# A minibinder against a Myxococcia iron-molybdenum cofactor biosynthesis protein

Target sequence: MSGRLALPVRDGEGLQARLDAHFGRAPAFVVVDPDGTEPPRRLVNDGAQAEHGAGIGAAALLLRHGVTAVAAERFGPKAEQALRAGGVALFLAPGGLTVAEVLERFRAGTLARHERKVY

Starting binder sequence: NEEEEELEEEVERIFEELKEEFERLRREEGISSEEFKVIETLLRVLLQELLSGGKEDIRREYEEFSKFLTGKERRVFRRIFSKLLKRIQ

Here is the predicted structure of the unmutated complex.
Amino acid sequence: MSGRLALPVRDGEGLQARLDAHFGRAPAFVVVDPDGTEPPRRLVNDGAQAEHGAGIGAAALLLRHGVTAVAAERFGPKAEQALRAGGVALFLAPGGLTVAEVLERFRAGTLARHERKVY
Amino acid sequence: NEEEEELEEEVERIFEELKEEFERLRREEGISSEEFKVIETLLRVLLQELLSGGKEDIRREYEEFSKFLTGKERRVFRRIFSKLLKRIQ
């Protein structure tokens, strides 16, 4: 996939950062170019503490930075709706993995897509 | 699900119908392609909720979404939302 993959992280730097369990309230995102040689970038999630709309704010932040895919353990319903509306592909990644571990699985095509829930 | 996909397709048809007008507004206000994608994404969410019949809290949600936009983004957001509202009447 051409584009940028974002992962919500709670601590650590670059590829060694560990995934946060929650997309919208993670303190930061690491953005990687899975097909390129660019170093990973860290985006501070200024809206993580918002009283309302943290998931929307996170989605907006990532879209401003050209993100086309997100891998996270969980997505809130508004975050998921906004990301899908922006054309962002959603993937599920187990919590506690490092960015490097998730990226390896993403490149190998072994991350599960987060599909729209069917009721 | 089939109902949700139909709403998303209708949202896309409406945006495609107004595409040239929205592009003109983007250029007029000096909004980058990346900034415009944020604006359109939030408006797609709002339009989908309007079309699904969830209008009671739309004004509150609109105001909450606008807090994540800059001043000139907010002006474009407001102008496009007004046009969307007129289109779906």

The target was a dinitrogenase iron-molybdenum cofactor biosynthesis protein from Myxococcia, or possibly one domain of it. The site spanned two helical stretches, Ile56 to Arg64 and Lys78 to Gly86, with a loop around Gly53 and the C-terminal tail. The 89-residue binder laid helix 2 across both stretches, set helix 3 against the target's Gly53 and Ile56, and reached the tail with helix 1.

All structures and outcomes here are model predictions, untested by experiment. Each mutant of the binder was compared with the template, the best design up to that point.

## The helical face and its edges

Changing phenylalanine 65 to tryptophan, in helix 3, left predicted binding essentially unchanged. The larger ring kept the contact with the target's Ile56 and also reached Lys78. The binder's Leu42 joined it on Ile56, while Phe68 left that residue for the target's Ala50, so the packing seemed mostly redistributed. The starting design remained the template.

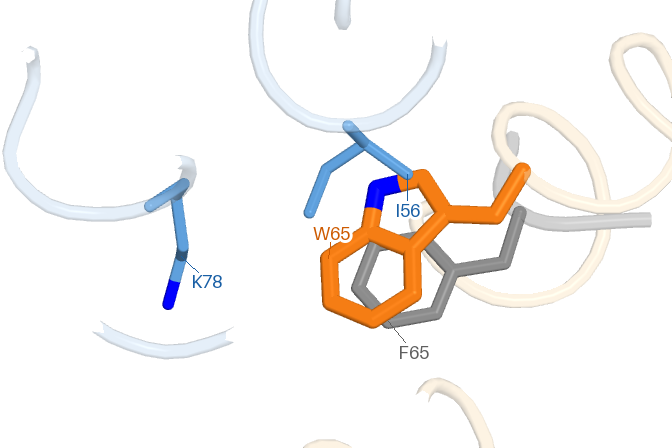
Phenylalanine 65 to tryptophan near the target's Ile56 and Lys78, with the old side chain gray, the new one orange and target residues blue. Here and below, any dashes link polar atoms that lie close in one sampled model; the text goes by what most predictions agree on, which may be fewer bonds.

The next mutant combined glutamate 4 to tyrosine and glutamate 5 to isoleucine in helix 1, threonine 41 to tyrosine in helix 2, and phenylalanine 68 to tyrosine in helix 3. Computed binding went down sharply, and no reliable placement emerged. The glutamates had only grazed the target's Arg116, but Thr41 had nestled among its Leu63, Ala82, Ala85 and Gly86, and Phe68 had covered Gly53, Ile56 and Gly57. A tyrosine may have been too bulky at 41, though this was not isolated.

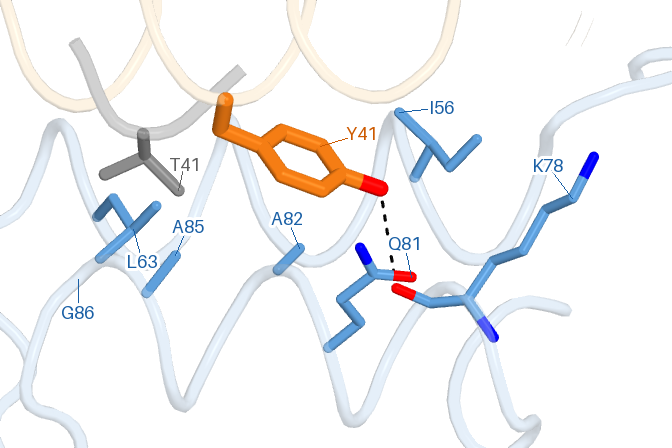
Threonine 41 to tyrosine, with the target's Leu63, Ala82, Ala85 and Gly86.

Glutamate 8 to phenylalanine, in helix 1, made no real difference to predicted binding. A salt bridge to the target's Arg116 gave way to a glancing contact, suggesting that this charge pair contributed little. The substitution was not kept.

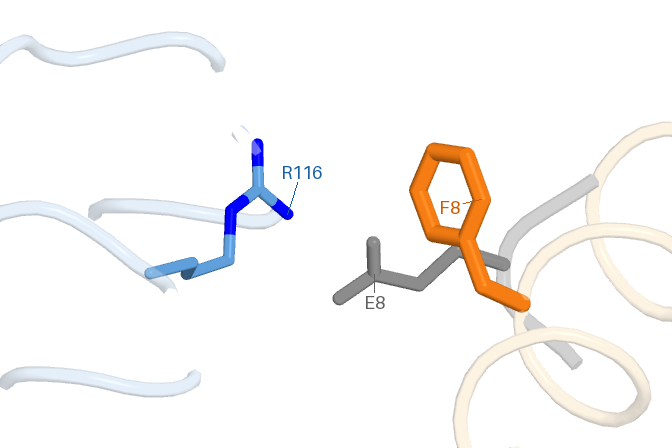
Glutamate 8 to phenylalanine beside the target's Arg116.

The modelled interface deteriorated badly with glutamate 4 to arginine, glutamate 5 to arginine, threonine 41 to isoleucine and valine 45 to leucine. Binder Ile41 retained the threonine's partners, and Leu45 stayed on the target's Gln81 and Ala82, but binder Lys37 lost its packing on Leu63 and Gly86 and its hydrogen bond to the Gly86 backbone. The larger side chains may have propped helix 2 away. Both arginines had lost touch with the target's Arg116, which could have repelled them.

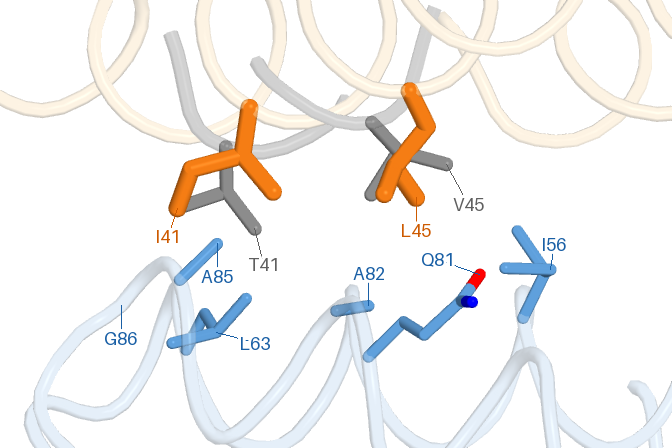
Threonine 41 to isoleucine and valine 45 to leucine, facing the target's Leu63, Gln81, Ala82, Ala85 and Gly86.

Isoleucine 14 to leucine, threonine 41 to alanine, glutamine 48 to methionine and phenylalanine 65 to tryptophan were together predicted to strengthen binding. Position 14 in helix 1 had no lasting target contact before or after, and position 48 in helix 2 lost a faint one with the target's Gln81. Binder Ala41 touched only the target's Ala85, while Trp65 again spanned Ile56 and Lys78. Binder Glu34, Leu42 and Phe68 gained packing on the target's Arg64, Ile56 and Ala50, respectively, although Lys37 lost its hydrogen bond and Phe68 left Ile56. A smaller residue at 41 may have let helix 2 settle better, but this mutant could not apportion credit. It became the template, carrying all four substitutions.

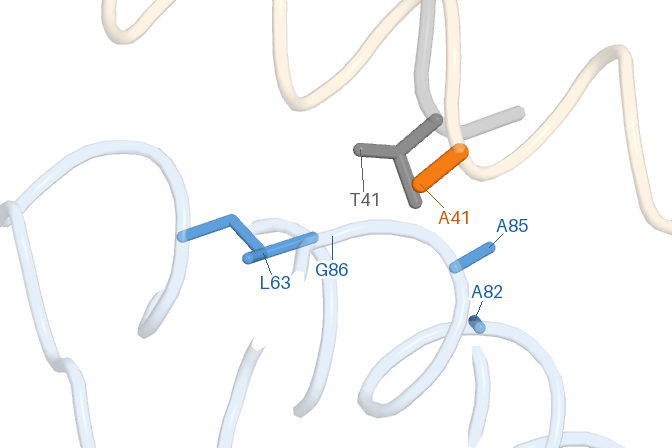
Threonine 41 to alanine opposite the target's Leu63, Ala82, Ala85 and Gly86.

## The charged rim and the glycine-rich patch

Predicted binding was greatly reduced by glutamate 4 to glycine, lysine 37 to alanine, glutamate 64 to proline and glutamate 73 to isoleucine. The model could not dock this mutant convincingly. In the template, binder Glu4 and Glu73 (helix 4) had formed salt bridges with the target's Arg116 and Arg64, binder Lys37 had rested on Leu63 and Gly86, and binder Glu64 on His52. Besides removing these side chains, the mutant put glycine in helix 1 and proline in helix 3, which could have destabilized both.

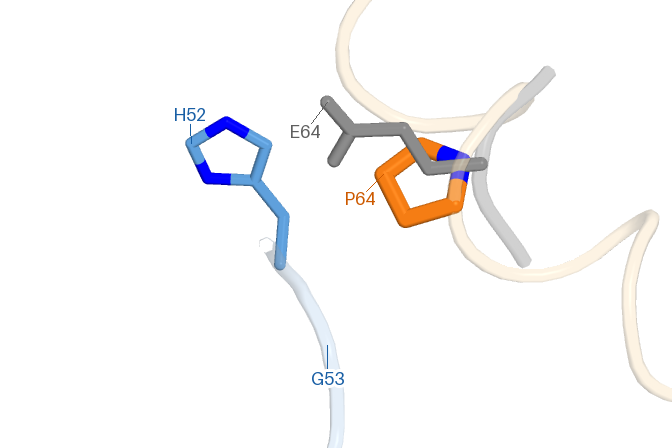
Glutamate 64 to proline near the target's His52 and Gly53, with the mutant overlaid on the template's pose.

With glutamate 8 to lysine, computed binding stayed about level. The salt bridge to the target's Arg116 disappeared and the lysine found no stable partner, again suggesting that the bridge was dispensable. The template stood.

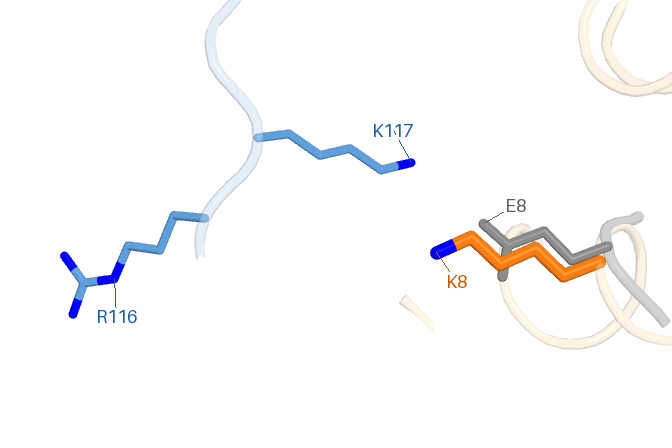
Glutamate 8 to lysine near the target's Arg116 and Lys117.

Glutamate 34 to leucine, arginine 44 to isoleucine, tryptophan 65 to phenylalanine and phenylalanine 68 to tyrosine were jointly predicted to weaken binding. In helix 2, position 34 shifted from the target's Arg64 to Gly66, while 44 stayed on Ala85. Binder Phe65 no longer reached the target's Lys78. Binder Tyr68 traded the target's Ala50 for Ile56 and hydrogen-bonded to the backbone of His52 and Gly53. Such bonds must repay the cost of displacing water, and here they did not rescue the combination.

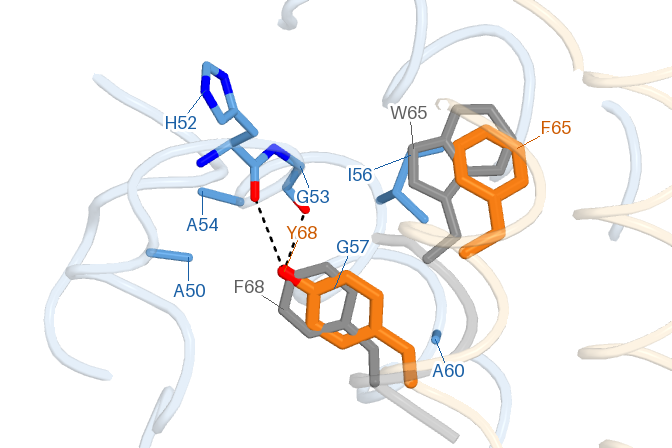
Phenylalanine 68 to tyrosine and tryptophan 65 to phenylalanine, around the target's His52, Gly53, Ile56 and Gly57.

Predicted binding was unchanged by glutamate 8 to histidine, which was not retained. The histidine gave up the bridge to the target's Arg116 and merely brushed Tyr119, while binder Glu49 gained packing on the target's Lys78.

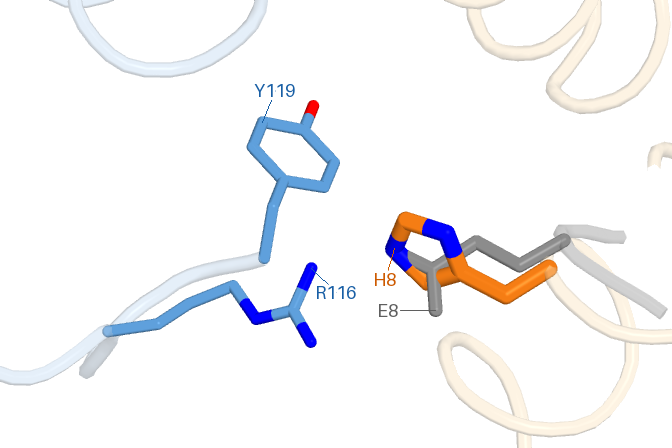
Glutamate 8 to histidine, with the target's Arg116 and Tyr119.

A mutant with glutamate 8 to alanine, glutamate 9 to arginine, valine 45 to leucine and phenylalanine 68 to histidine sent computed binding steeply down. Neither new helix 1 residue held onto the target. Binder Leu45 exchanged the target's Ala82 for Ala85, and His68 exchanged packing on Ala50 and Gly53 for Ile56 and a hydrogen bond to the Gly53 backbone. Since position 8 had tolerated losing its charge, crowding at 45 or a more polar ring at 68 seemed likelier causes.

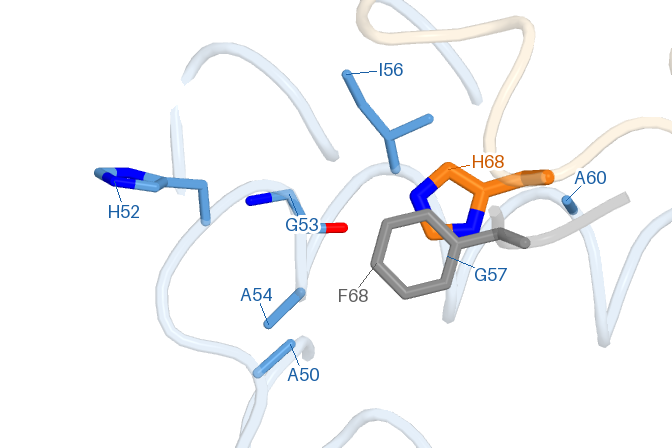
Phenylalanine 68 to histidine near the target's Ala50, Gly53, Ile56 and Gly57.

## The target's tail and the neighbouring helices

Glutamate 8 to phenylalanine was tried again on the current template, and the modelled interface improved. In place of the salt bridge to the target's Arg116, the ring lay against Val118 and Tyr119. Binder Glu5 paired with the target's Lys117, and binder Glu12 and Arg44 hydrogen-bonded to Tyr119. The nonpolar ring apparently helped seat the tail against the binder. Having been neutral in the starting design, its benefit seemed to depend on the substitutions adopted since. This mutant became the template.

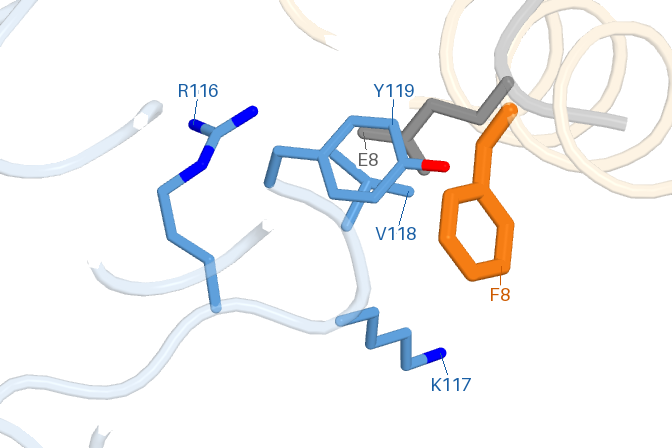
Glutamate 8 to phenylalanine alongside the target's Arg116, Lys117, Val118 and Tyr119.

Glutamate 4 to lysine, valine 38 to isoleucine, leucine 42 to methionine and glutamate 73 to alanine greatly reduced predicted binding. In helix 2, Ile38 still met the target's Ala60, Leu63 and Arg64, and Met42 still met Ile56. However, the salt bridges from binder positions 4 and 73 to the target's Arg116 and Arg64 vanished, although binder Glu35 picked up Arg64. The tail also loosened, with the target's Lys117, Val118 and Tyr119 losing binder Glu5, Phe8 and Glu12, respectively. A lysine beside this basic tail was a plausible contributor.

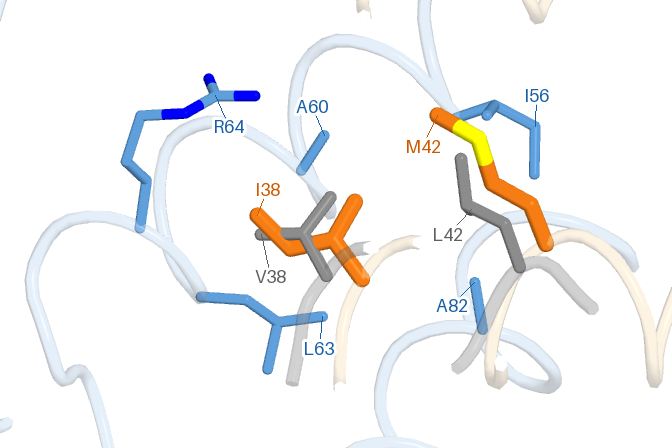
Valine 38 to isoleucine and leucine 42 to methionine, facing the target's Ile56, Ala60, Leu63 and Arg64.

Serine 33 to aspartate, in helix 2, neither raised nor lowered computed binding appreciably. Neither side chain engaged the target, and the serine stayed.

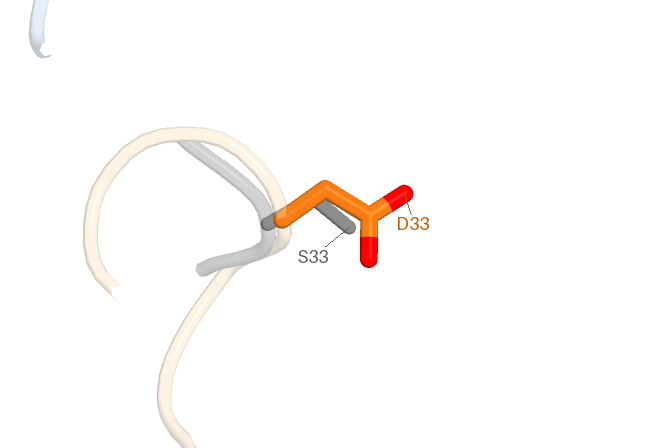
Serine 33 to aspartate, with no target residue near enough to draw.

The modelled interface held roughly steady with phenylalanine 8 to valine, glutamate 29 to aspartate, lysine 83 to leucine and lysine 86 to arginine. Binder positions 29 (helix 1), 83 and 86 (helix 4) had no lasting target contacts. Valine still packed on the target's Val118 and Tyr119, suggesting that an aromatic ring was not essential. Binder Glu5 gained contact with Val118, while Glu34 lost the target's Arg64 and Arg44 lost its hydrogen bond to Tyr119. The template was retained.

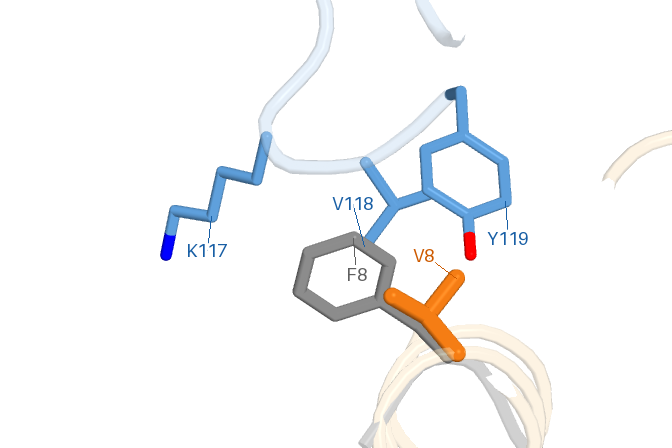
Phenylalanine 8 to valine beside the target's Lys117, Val118 and Tyr119.

Glycine 71 to proline, in helix 4, also left predicted binding about the same and was not adopted. Both residues stayed clear of the target.

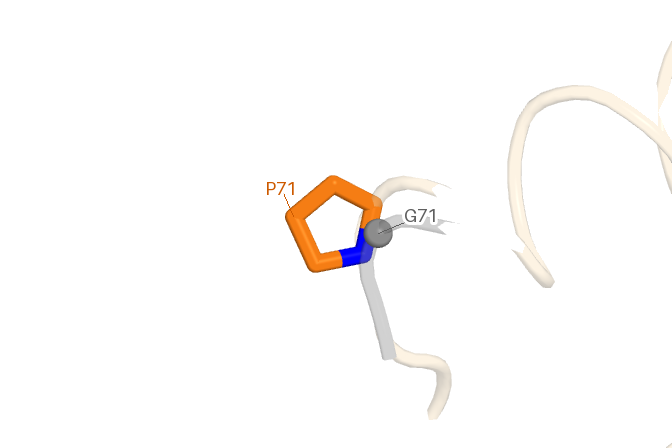
Glycine 71 to proline, with no target residue within drawing range.

## Helix 2 and its coupling to the tail

When alanine 41 to threonine restored the starting residue, computed binding went down. Threonine added the target's Leu63, Ala82 and Gly86 to the alanine's Ala85 contact, and binder Lys37 regained its hydrogen bond to Gly86. Yet binder Phe8 lost the target's Val118, Glu12 lost Tyr119, and Arg44 came off Ala85. This single substitution supported alanine at 41: the extra bulk may have shifted the binder enough to disturb its hold on the tail.

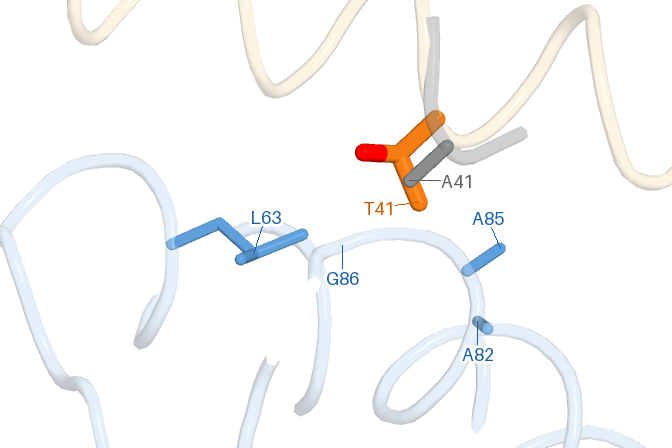
Alanine 41 to threonine among the target's Leu63, Ala82, Ala85 and Gly86.

Phenylalanine 8 to leucine, glutamate 12 to aspartate, glutamate 35 to aspartate and glutamate 61 to arginine were predicted to weaken binding severely. Binder Leu8 lay on the target's Arg116 instead of Val118 and Tyr119, and the shorter Asp12 no longer reached Tyr119. The tail's links to binder Glu5 and Arg44 went too. Position 35 still only skimmed the target's Arg64, while binder Arg61 in helix 3 put a positive charge beside the target's Lys78. Repulsion and the lost tail contacts could both have contributed.

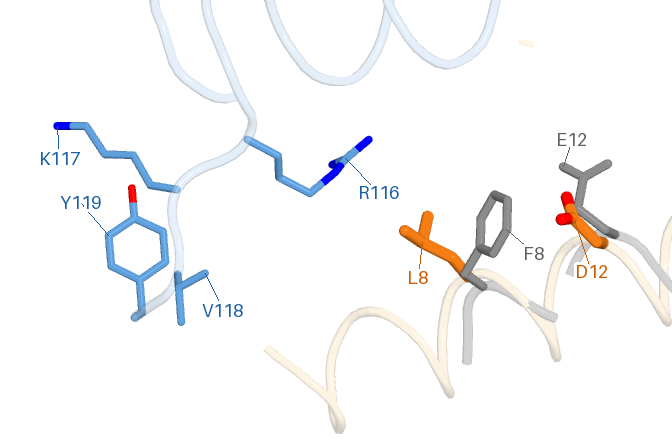
Phenylalanine 8 to leucine and glutamate 12 to aspartate, with the target's Arg116, Val118 and Tyr119.

With glutamate 4 to phenylalanine, phenylalanine 8 to leucine, glutamate 34 to leucine and lysine 37 to tyrosine, the modelled interface deteriorated drastically. Binder Phe4 touched the target's Arg116 without the former salt bridge, and Leu8 left Val118 and Tyr119. The polar links to the target's Lys117 and Tyr119 were lost as well. Binder Leu34 moved from the target's Arg64 to Gly66. Binder Tyr37 packed on and hydrogen-bonded to the target's Gly86, which the lysine had only grazed, but this apparently could not offset the release of the tail.

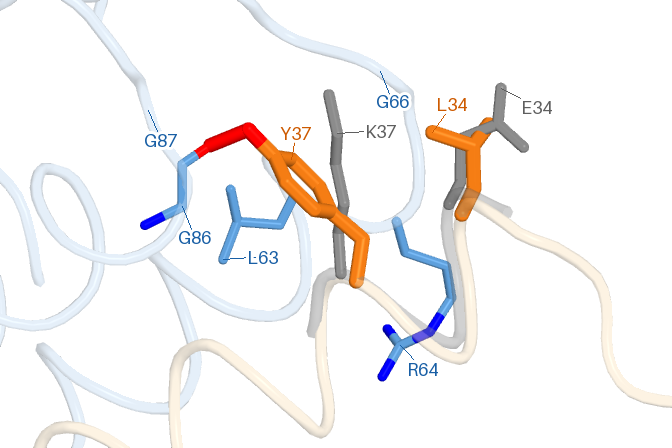
Glutamate 34 to leucine and lysine 37 to tyrosine near the target's Leu63, Arg64, Gly66 and Gly86.

## The complex as a whole

The best design carried glutamate 8 to phenylalanine, isoleucine 14 to leucine, threonine 41 to alanine, glutamine 48 to methionine and phenylalanine 65 to tryptophan. Its interface was modelled with confidence, and its predicted binding was improved over the start.

Final binder sequence: NEEEEELFEEVERLFEELKEEFERLRREEGISSEEFKVIEALLRVLLMELLSGGKEDIRREYEEWSKFLTGKERRVFRRIFSKLLKRIQ

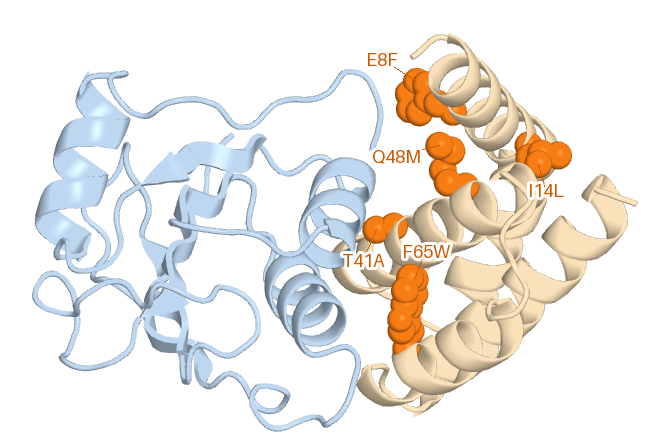
The final complex, with the target pale blue, the binder pale orange and side chains that differ from the start shown as orange spheres.

The predictions favored compact nonpolar residues along binder helix 2: Val38 on the target's Ala60, Leu63 and Arg64, Ala41 on Ala85, Leu42 on Ile56, and Val45 on Gln81 and Ala82. In helix 3, they favored keeping Phe68 over the target's Ala50, Gly53 and Gly57, with an aromatic residue at 65 on Ile56.

At the target's tail, the favored arrangement put binder Phe8 on Val118 and Tyr119. Valine was tolerated there in combination, whereas both leucine mutants lost these contacts. Binder Val11 and Met48 also packed on Tyr119, and Glu12 and Arg44 hydrogen-bonded to it. Around the rim, binder Glu4, Glu5, Glu49 and Glu73 paired with the target's Arg116, Lys117, Lys78 and Arg64, respectively.

The models argued most directly against a larger residue at binder position 41. More tentatively, because the substitutions came in groups, they disfavored leucine at 34 or 45, polar rings at 68, helix breakers within the contacting helices, and losing Glu4 or Glu73 or placing positive charge at 4, 5 or 61. Extra local contacts did not improve predicted binding when the hold on the tail was lost with them.